A Helical Minibinder Against the RNA 2',3'-Cyclic Phosphodiesterase of Trichlorobacter lovleyi

A phenylalanine on an exposed strand is the most distinctive feature of this site: a flat, greasy ring in a surface otherwise crowded with arginines. The target is RNA 2',3'-cyclic phosphodiesterase from Trichlorobacter lovleyi, and the sequence used may be one domain of it. The binder is a 68-residue helical minibinder. Structures and outcomes alike were computed; nothing here was measured at the bench.

Target sequence: MRLFVAIELPEAVQQQLSLLHAELTGVRWVRPEQLHLTLAFLGEVAEVQLGQLTEALGQIRCQPFTLQFGRLGCFPDQRHPRVFWIGLEPNPALQQLAQQVRAAVRACGITLEERLFSPHITLARLKEADPRQVAALLTQQPVLPEVAVDAFLLVQSSLSARGAQHRVLRRFATPPHPTWPTAG

Starting binder sequence: QSEAEAFEDLSEEEAYQFFQEMLYEFFEDEVDEAAEENGELSEEEIEEIYEEIEEEFYELYEEYLKRR

This is the structural model for those sequences.
Amino acid sequence: MRLFVAIELPEAVQQQLSLLHAELTGVRWVRPEQLHLTLAFLGEVAEVQLGQLTEALGQIRCQPFTLQFGRLGCFPDQRHPRVFWIGLEPNPALQQLAQQVRAAVRACGITLEERLFSPHITLARLKEADPRQVAALLTQQPVLPEVAVDAFLLVQSSLSARGAQHRVLRRFATPPHPTWPTAG
Amino acid sequence: QSEAEAFEDLSEEEAYQFFQEMLYEFFEDEVDEAAEENGELSEEEIEEIYEEIEEEFYELYEEYLKRR
Repeated sequence: MRLFVAIELPEAVQQQLSLLHAELTGVRWVRPEQLHLTLAFLGEVAEVQLGQLTEALGQIRCQPFTLQFGRLGCFPDQRHPRVFWIGLEPNPALQQLAQQVRAAVRACGITLEERLFSPHITLARLKEADPRQVAALLTQQPVLPEVAVDAFLLVQSSLSARGAQHRVLRRFATPPHPTWPTAG
Repeated sequence: QSEAEAFEDLSEEEAYQFFQEMLYEFFEDEVDEAAEENGELSEEEIEEIYEEIEEEFYELYEEYLKRR
């Protein structure tokens, strides 16, 4: 089964990112509800490993944090762009969570390279898009809200005769906020 | 500035894994598009889509490595 671990975006953030959408030839925008920040791409994982993996991920302790969006970019380059994405400002809590997720995955015997975590959110996939239109997209300076992070997901990706689908196998919430004593 | 700066420190193995992730995402997207346009797809049609995307991404990956 093909798996990845990701942070989903709050609905308000999804809506703000969708304002970047434009009908352009060769540009396929990621649907707002499918926008995510990948923490680890596991690839093909044997189903028998799922229980161990879920348990290992469930041991991660992470306090809620917020992210700030960084620059727009494309990949591999502007001459033959294939992905249009938005980056994140450096965030130690995000880096720590990604390290913990990757360590848990490796503890289950799944091979990952942990040299560099480059956080980004794919906004669109590009197929024979006009590089001048992509360059115009890259010049935007959207004003975007902070991203509240209070959970991460284990997601299965699968294909069928009717298309592709992502299925959340498990949600790993951060610890609940302490309750404050009431005056009454 | 290019995104290549953010990914320039990747080892060859890390770059390969990143390209495999992108390949799979494009594959999902192409399957969705084909299913919307043509209705339900056979396993053979899905495999043909994968082969086309894989070839494109192999070329893209090799070009990326040459430019590093």

The phenylalanine is target Phe75. In the starting design, binder Phe7, Phe18, Phe19, Met22 and Tyr64 all lay against it. Helix 2 of the binder ran on across the site, setting acidic residues opposite target Arg28, Arg125 and Lys127, and Glu28 within hydrogen-bonding distance of target Ser157 and His166. Each design below was compared with the running best, which at first was this starting design.

1. Design 1 carried Y24I + A35D. With these mutations, the binder was predicted to bind the target far less avidly, and the starting design remained the running best. Both positions are on helix 2. Tyr24 had rested on target Arg2 and Ser157, and Ala35 on target Arg162. The model placed neither replacement with confidence. Isoleucine lacks the aromatic face that tyrosine offered Arg2, which may have contributed, but the two mutations were not separated.

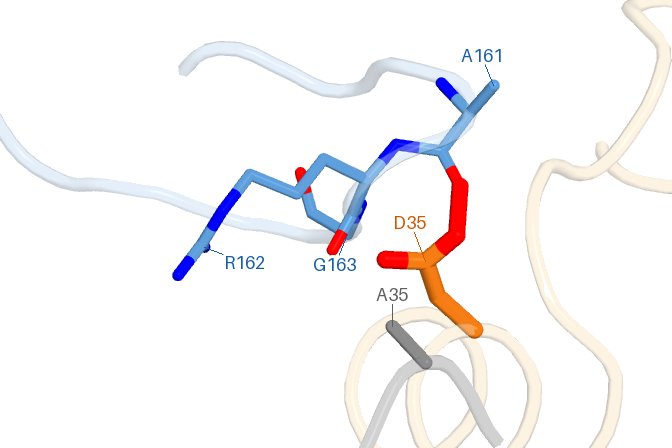
Binder mutation A35D near target Ala161, Arg162 and Gly163, with the old side chain in gray, the new one in orange and the target's residues in blue. In every panel, a dashed line is a polar contact in that particular model; the discussion ignores those that don't recur across predictions.

2. Design 2 carried E3Y + M22W. It was flagged as a probable no-op for predicted affinity, and the running best stood. Residue 3, on helix 1, had no lasting contact with the target before or after. On helix 2, Met22 had covered target Phe75 and Val83; Trp22 kept both and added stacking and a hydrogen bond to target His120. Elsewhere, Phe18 lost its contact with Phe75 and Leu60 its contact with target Pro76, which may have offset the gain.

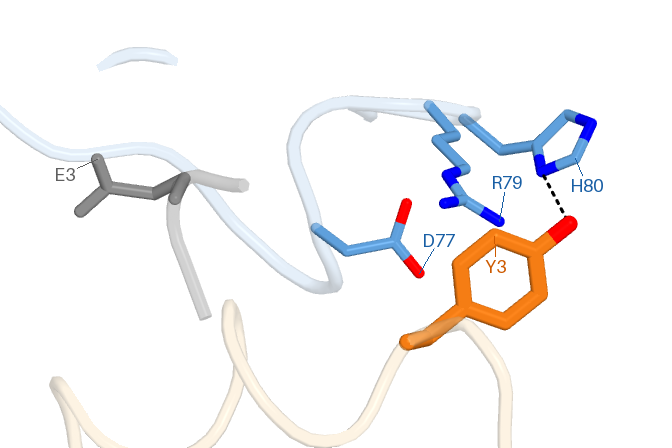
Binder mutation E3Y near target Asp77, Arg79 and His80, with the old binder laid onto the new pose.

3. Design 3 carried Q1N + R67W. With them, the overall complex was predicted to be more tightly bound, and both mutations were carried forward in a new running best. Residue 1, in the leading loop, made no steady contact in either form. On helix 3, Arg67 had formed a salt bridge with target Asp77 while sitting close to the like charge of target Arg79. Trp67 gave up the salt bridge and lay against Arg79 instead. Relief of that repulsion may have helped.

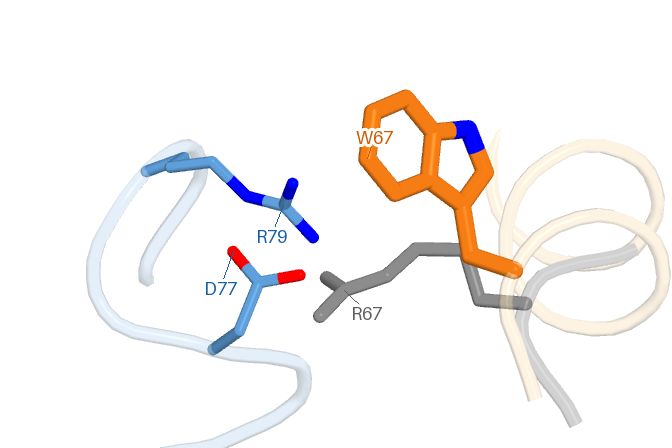
Binder mutation R67W near target Asp77 and Arg79.

4. Design 4 carried D9A + E25D. The binder was predicted to bind the target less avidly, and the running best was kept. Residue 9, on helix 1, did not touch the target steadily in either form. On helix 2, Glu25 had formed a salt bridge with target Arg125; Asp25 still touched that arginine but no longer paired with it, perhaps because its side chain is shorter. A salt bridge from Glu30 to target Arg28 and the contact of Leu60 with target Pro76 were also lost.

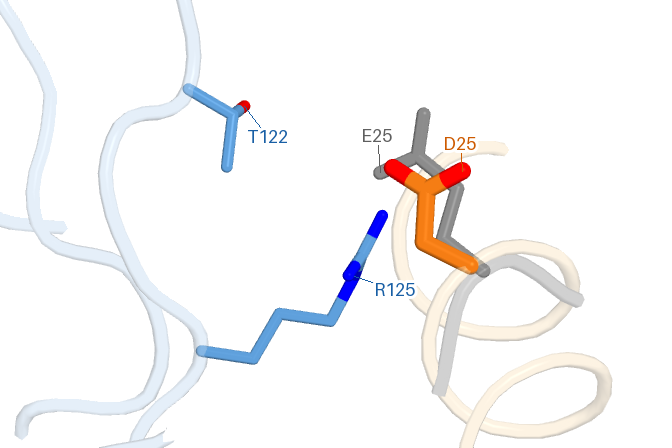
Binder mutation E25D near target Thr122 and Arg125.

5. Design 5 carried E28R + F57M. It was flagged for a large predicted loss of affinity, and the running best was unchanged. Glu28, on helix 2, had hydrogen-bonded to target Ser157 and His166 and rested on Leu159 and Ala164. Phe57, on helix 3, had only grazed target Arg82. Neither new side chain was placed with confidence. Loss of the glutamate's acidic group is a plausible cause, though F57M came with it.

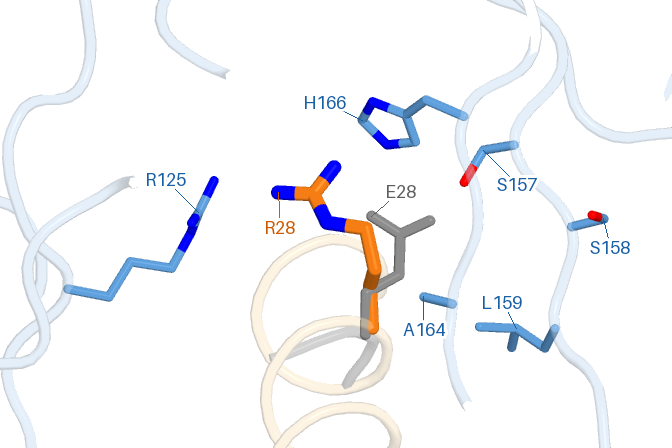
Binder mutation E28R near target Arg125, Ser157, Ser158, Leu159, Ala164 and His166.

6. Design 6 carried D29Y + E40W. The overall complex was predicted to be more loosely bound, and the running best stayed in place. On helix 2, Asp29 had lain against target Arg125; Tyr29 spread over Arg28, Val30 and Arg125. In the loop after that helix, Glu40 had paired with target Arg162 and touched Ala161; Trp40 kept only Ala161. Asp32 gained a salt bridge with target Arg31 and Ile46 a contact with Ser160, but Glu25 lost its pairing with Arg125. Two acids had been removed from an arginine-rich surface, which may be why the added contact area did not pay.

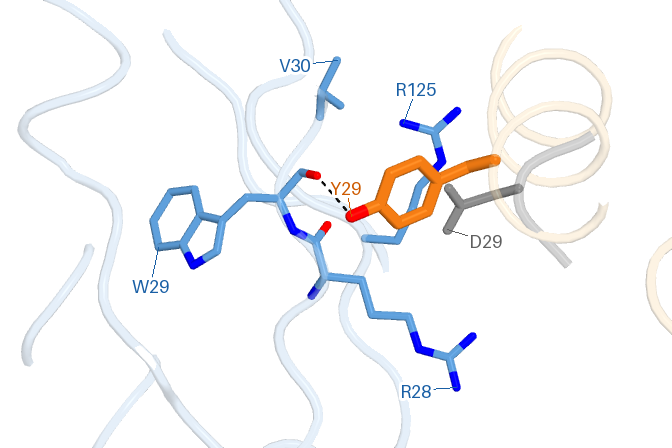
Binder mutation D29Y near target Arg28, Trp29, Val30 and Arg125.

7. Design 7 carried A4M + Y24T. The binder was predicted to bind the target less avidly, and the running best was retained. On helix 1, Ala4 had no steady contact, while Met4 reached target Asp77. On helix 2, Tyr24 had covered target Arg2; Thr24 touched Phe41 instead. Contacts of Glu28 with Leu159, Glu30 with Arg28 and Leu60 with Pro76 also disappeared. As with isoleucine at this position, the aromatic ring was gone, a possible reason for the decline.

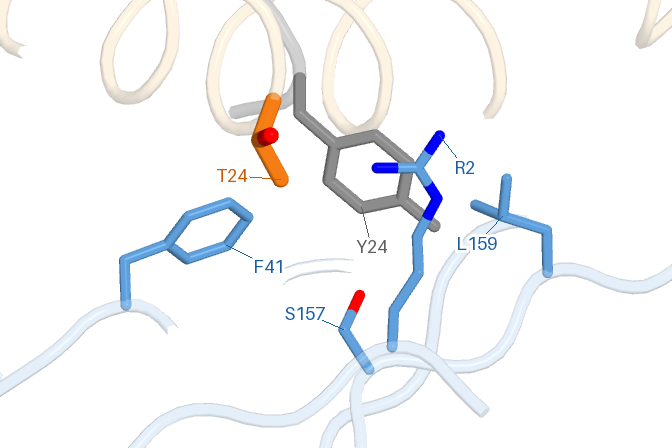
Binder mutation Y24T near target Arg2, Phe41, Ser157 and Leu159.

8. Design 8 carried V31N + A35E. It was flagged for a large predicted loss of affinity, and the running best did not change. On helix 2, Val31 had nestled against target Leu159 and Gly163, and Ala35 against Arg162. The model settled on no reliable placement for either replacement. A polar asparagine is a poorer match for Leu159 than valine, which may have contributed. The acid introduced near Arg162 brought no visible benefit.

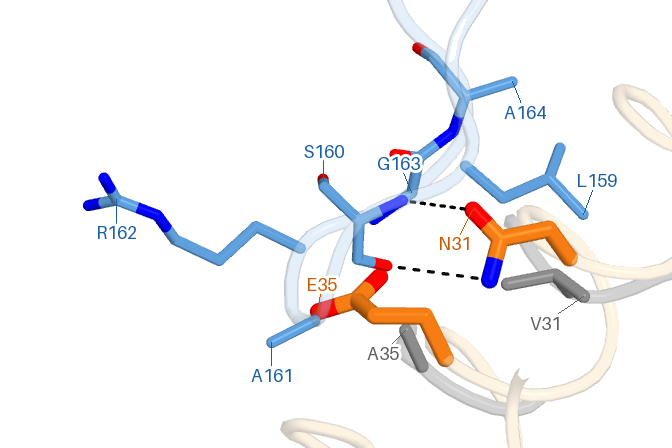
Binder mutations V31N and A35E near target Leu159, Ser160, Ala161, Arg162, Gly163 and Ala164.

9. Design 9 carried N1D + F7I. The overall complex was predicted to be more loosely bound, and the running best was kept. Residue 1 again made no steady contact. On helix 1, both Phe7 and Ile7 lay against target Phe75, and Glu36 even gained a salt bridge with target Arg31. The contacts therefore do not account for the decline; the loss of an aromatic partner for Phe75 is only a possibility.

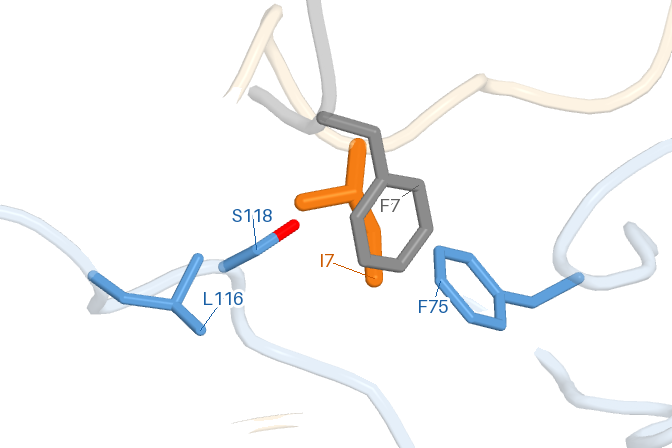
Binder mutation F7I near target Phe75, Leu116 and Ser118.

10. Design 10 carried L10M + E21Q. The binder was predicted to bind the target more avidly, and both mutations passed into a new running best. In the loop between helices 1 and 2, Leu10 had made no steady contact; Met10 reached target Phe75 and Phe117. On helix 2, residue 21 rested on target Phe41 in both forms. Glu3 gained a hydrogen bond to target Gln78 and Glu14 a salt bridge with Arg115, while contacts of Glu28 with Leu159, Glu30 with Arg28 and Trp67 with Arg79 were lost. Methionine's new apolar contacts may have helped, but neither mutation was tested alone.

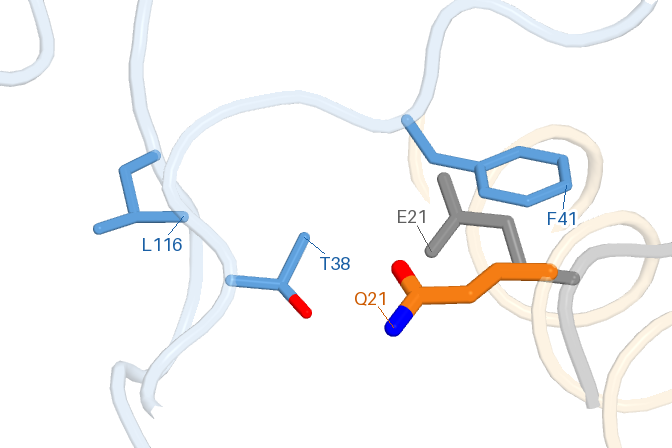
Binder mutation E21Q near target Thr38, Phe41 and Leu116.

11. Design 11 carried Y24R + E30L. It was flagged for a large predicted loss of affinity, and the running best held. On helix 2, Tyr24 had covered target Arg2 and Phe41, and Glu30 had paired with target Lys127. Neither replacement was placed with confidence. Both changes worsen the charge balance, adding a positive charge near Arg2 and removing a negative one near Lys127, which may explain the result.

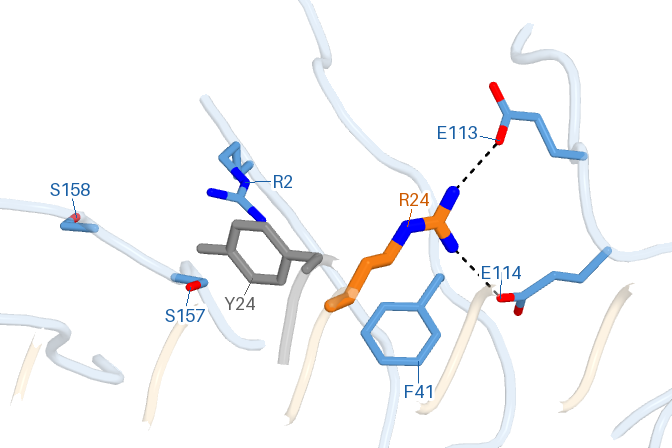
Binder mutation Y24R near target Arg2, Phe41, Glu113, Glu114, Ser157 and Ser158.

12. Design 12 carried E3P + E36K. The overall complex was predicted to be more tightly bound, and both mutations joined the running best. On helix 1, Glu3 had hydrogen-bonded to target Arg71 through its backbone and also to Gln78; Pro3 made no steady contact. On helix 2, Glu36 had been at the edge of reach of target Arg28, and Lys36 touched nothing steadily. Glu30 regained its salt bridge with Arg28, while Asp29 lost contact with it. These changes do not clearly explain the improvement.

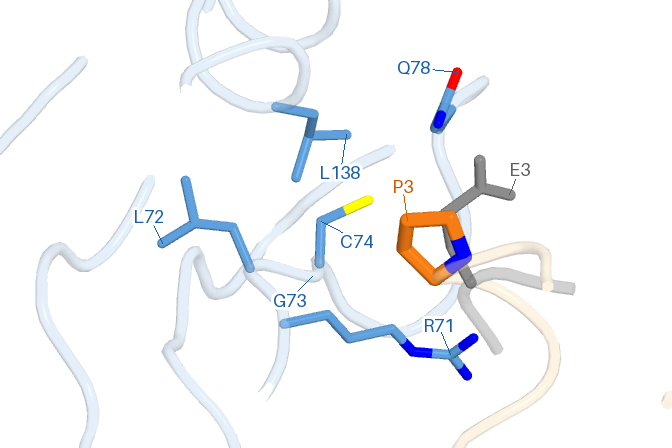
Binder mutation E3P near target Arg71, Leu72, Gly73, Cys74, Gln78 and Leu138.

13. Design 13 carried E14Q + Q17S. The binder was predicted to bind the target far less avidly, and the running best was unchanged. At the start of helix 2, Glu14 had paired with target Arg115 and touched Glu113 and Phe117; Gln14 met only Leu116. Gln17 had rested on Leu112 and Glu113, its side chain hydrogen-bonding to the backbone of Glu113. Ser17 moved to Glu114 and Leu116, bonding to the backbone of Arg115 and Leu116. The whole binder shifted, and Met10 lost Phe117. Neutral glutamine cannot replace the salt bridge to Arg115, one likely factor.

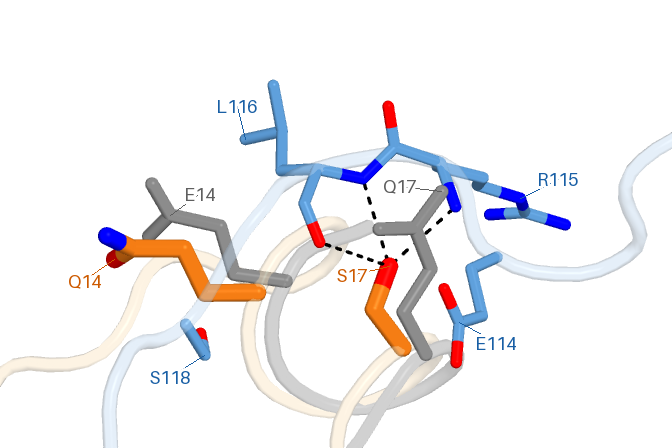
Binder mutations Q17S and E14Q near target Glu114, Arg115, Leu116 and Ser118, with the old binder laid onto the new pose.

14. Design 14 carried F26Y + E28F. It was flagged for a large predicted loss of affinity, and the running best stayed as before. On helix 2, Phe26 had covered target Arg82, Val83 and Arg125; Tyr26 kept Arg82 and gained a side-chain hydrogen bond to the backbone of Leu126. Glu28 had bonded to Ser157 and His166; Phe28 lay against Arg2 and Leu159 without those bonds. Met10 also lost Phe75 and Phe117. As with arginine at position 28, the acidic group was missing, which may have weighed heavily.

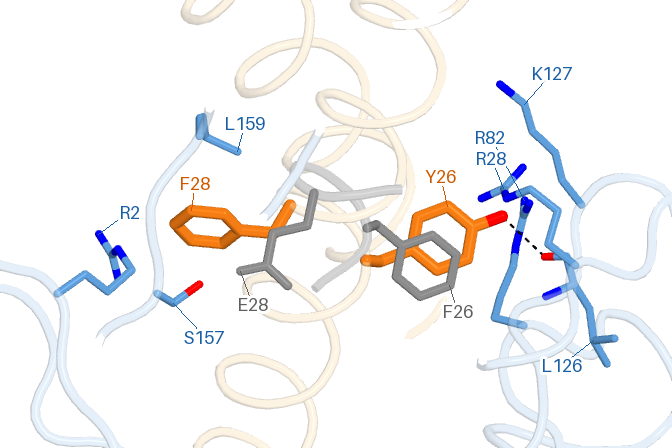
Binder mutations E28F and F26Y near target Arg2, Arg28, Arg82, Leu126, Lys127, Ser157 and Leu159.

15. Design 15 carried P3L + D29N. The overall complex was predicted to be far more loosely bound, and the running best was kept. On helix 1, Pro3 had no steady contact, whereas Leu3 covered target Phe75, Trp85 and His120. Phe7 in turn lost Trp85, Ser118 and His120. On helix 2, Asp29 had paired with target Arg125; Asn29 only touched it. The loss of that charge pairing may have contributed.

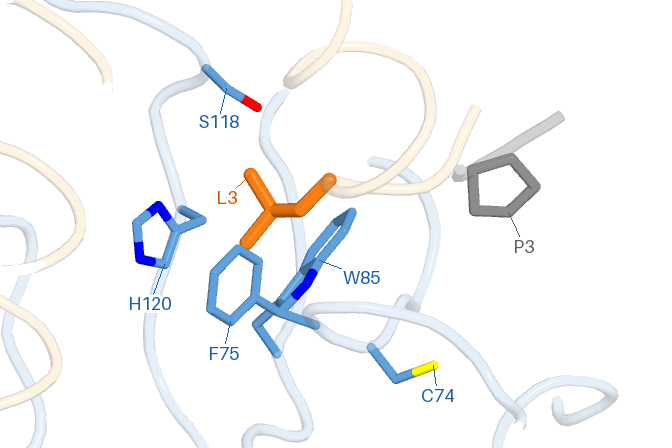
Binder mutation P3L near target Cys74, Phe75, Trp85, Ser118 and His120, with the old binder laid onto the new pose.

16. Design 16 carried S2D + E13K. The binder was predicted to bind the target more avidly, and both mutations entered the running best. In the leading loop, Ser2 had no steady contact; Asp2 formed a salt bridge with target Arg71. On helix 2, residue 13 lay against target Glu113 in both forms, now with an opposite charge. The binder shifted, so that Pro3 met Phe75, Trp85 and His120 while Phe7 gave up Trp85, Ser118 and His120. Better charge matching at both positions is a reasonable, unproven explanation.

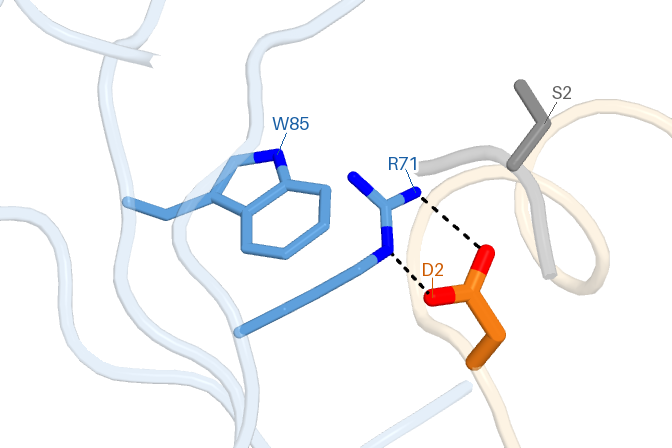
Binder mutation S2D near target Arg71 and Trp85, with the old binder laid onto the new pose.

Design 16 was the overall best. It combined Q1N, S2D, E3P, L10M, E13K, E21Q, E36K and R67W, and was predicted to bind far better than the starting design, with a confidently modelled interface.

Final binder sequence: NDPAEAFEDMSEKEAYQFFQQMLYEFFEDEVDEAAKENGELSEEEIEEIYEEIEEEFYELYEEYLKWR

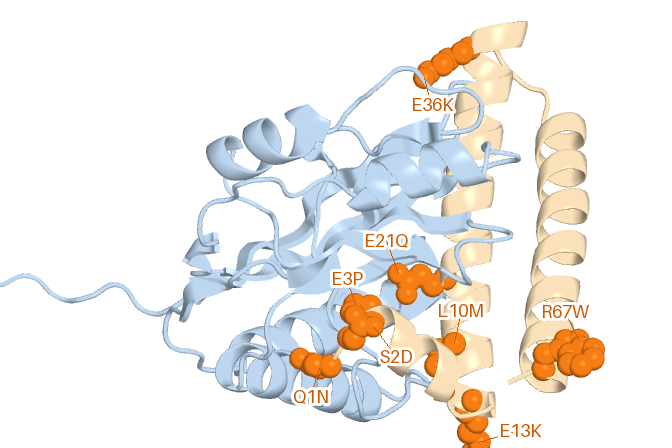
The whole final complex, with the target in pale blue, the binder in pale orange and the side chains that differ from the start as orange spheres.

What this target wants from a binder, as far as the predictions go, is apolar contact around Phe75 and negative charge along the arginines. Helix 2 carries most of the interface. Position 24 favors tyrosine over Arg2 and Phe41: isoleucine, threonine and arginine all came with predicted losses, though always beside a second mutation. Position 28 favors glutamate, which reaches Ser157 and His166; arginine and phenylalanine both fared far worse in their pairs. Acids also suit positions 14, 25, 29 and 30, facing Arg115, Arg125, Arg28 and Lys127, and at position 25 the longer glutamate looks preferable to aspartate. Position 31 appears to want a small apolar side chain against Leu159. Position 35 seems best left as alanine, since both acids tried near Arg162 accompanied large predicted losses.

Around Phe75, phenylalanine at position 7 is favored over isoleucine, and methionine at position 10 belonged to an improved pair. At the edges, aspartate at position 2 and lysine at position 13 offer charges opposite to Arg71 and Glu113. The predictions advise against neutralizing acids that face arginine or lysine, and against valuing new contacts for their own sake: Tyr29 and Leu3 both touched more of the target in designs that were predicted to bind less well.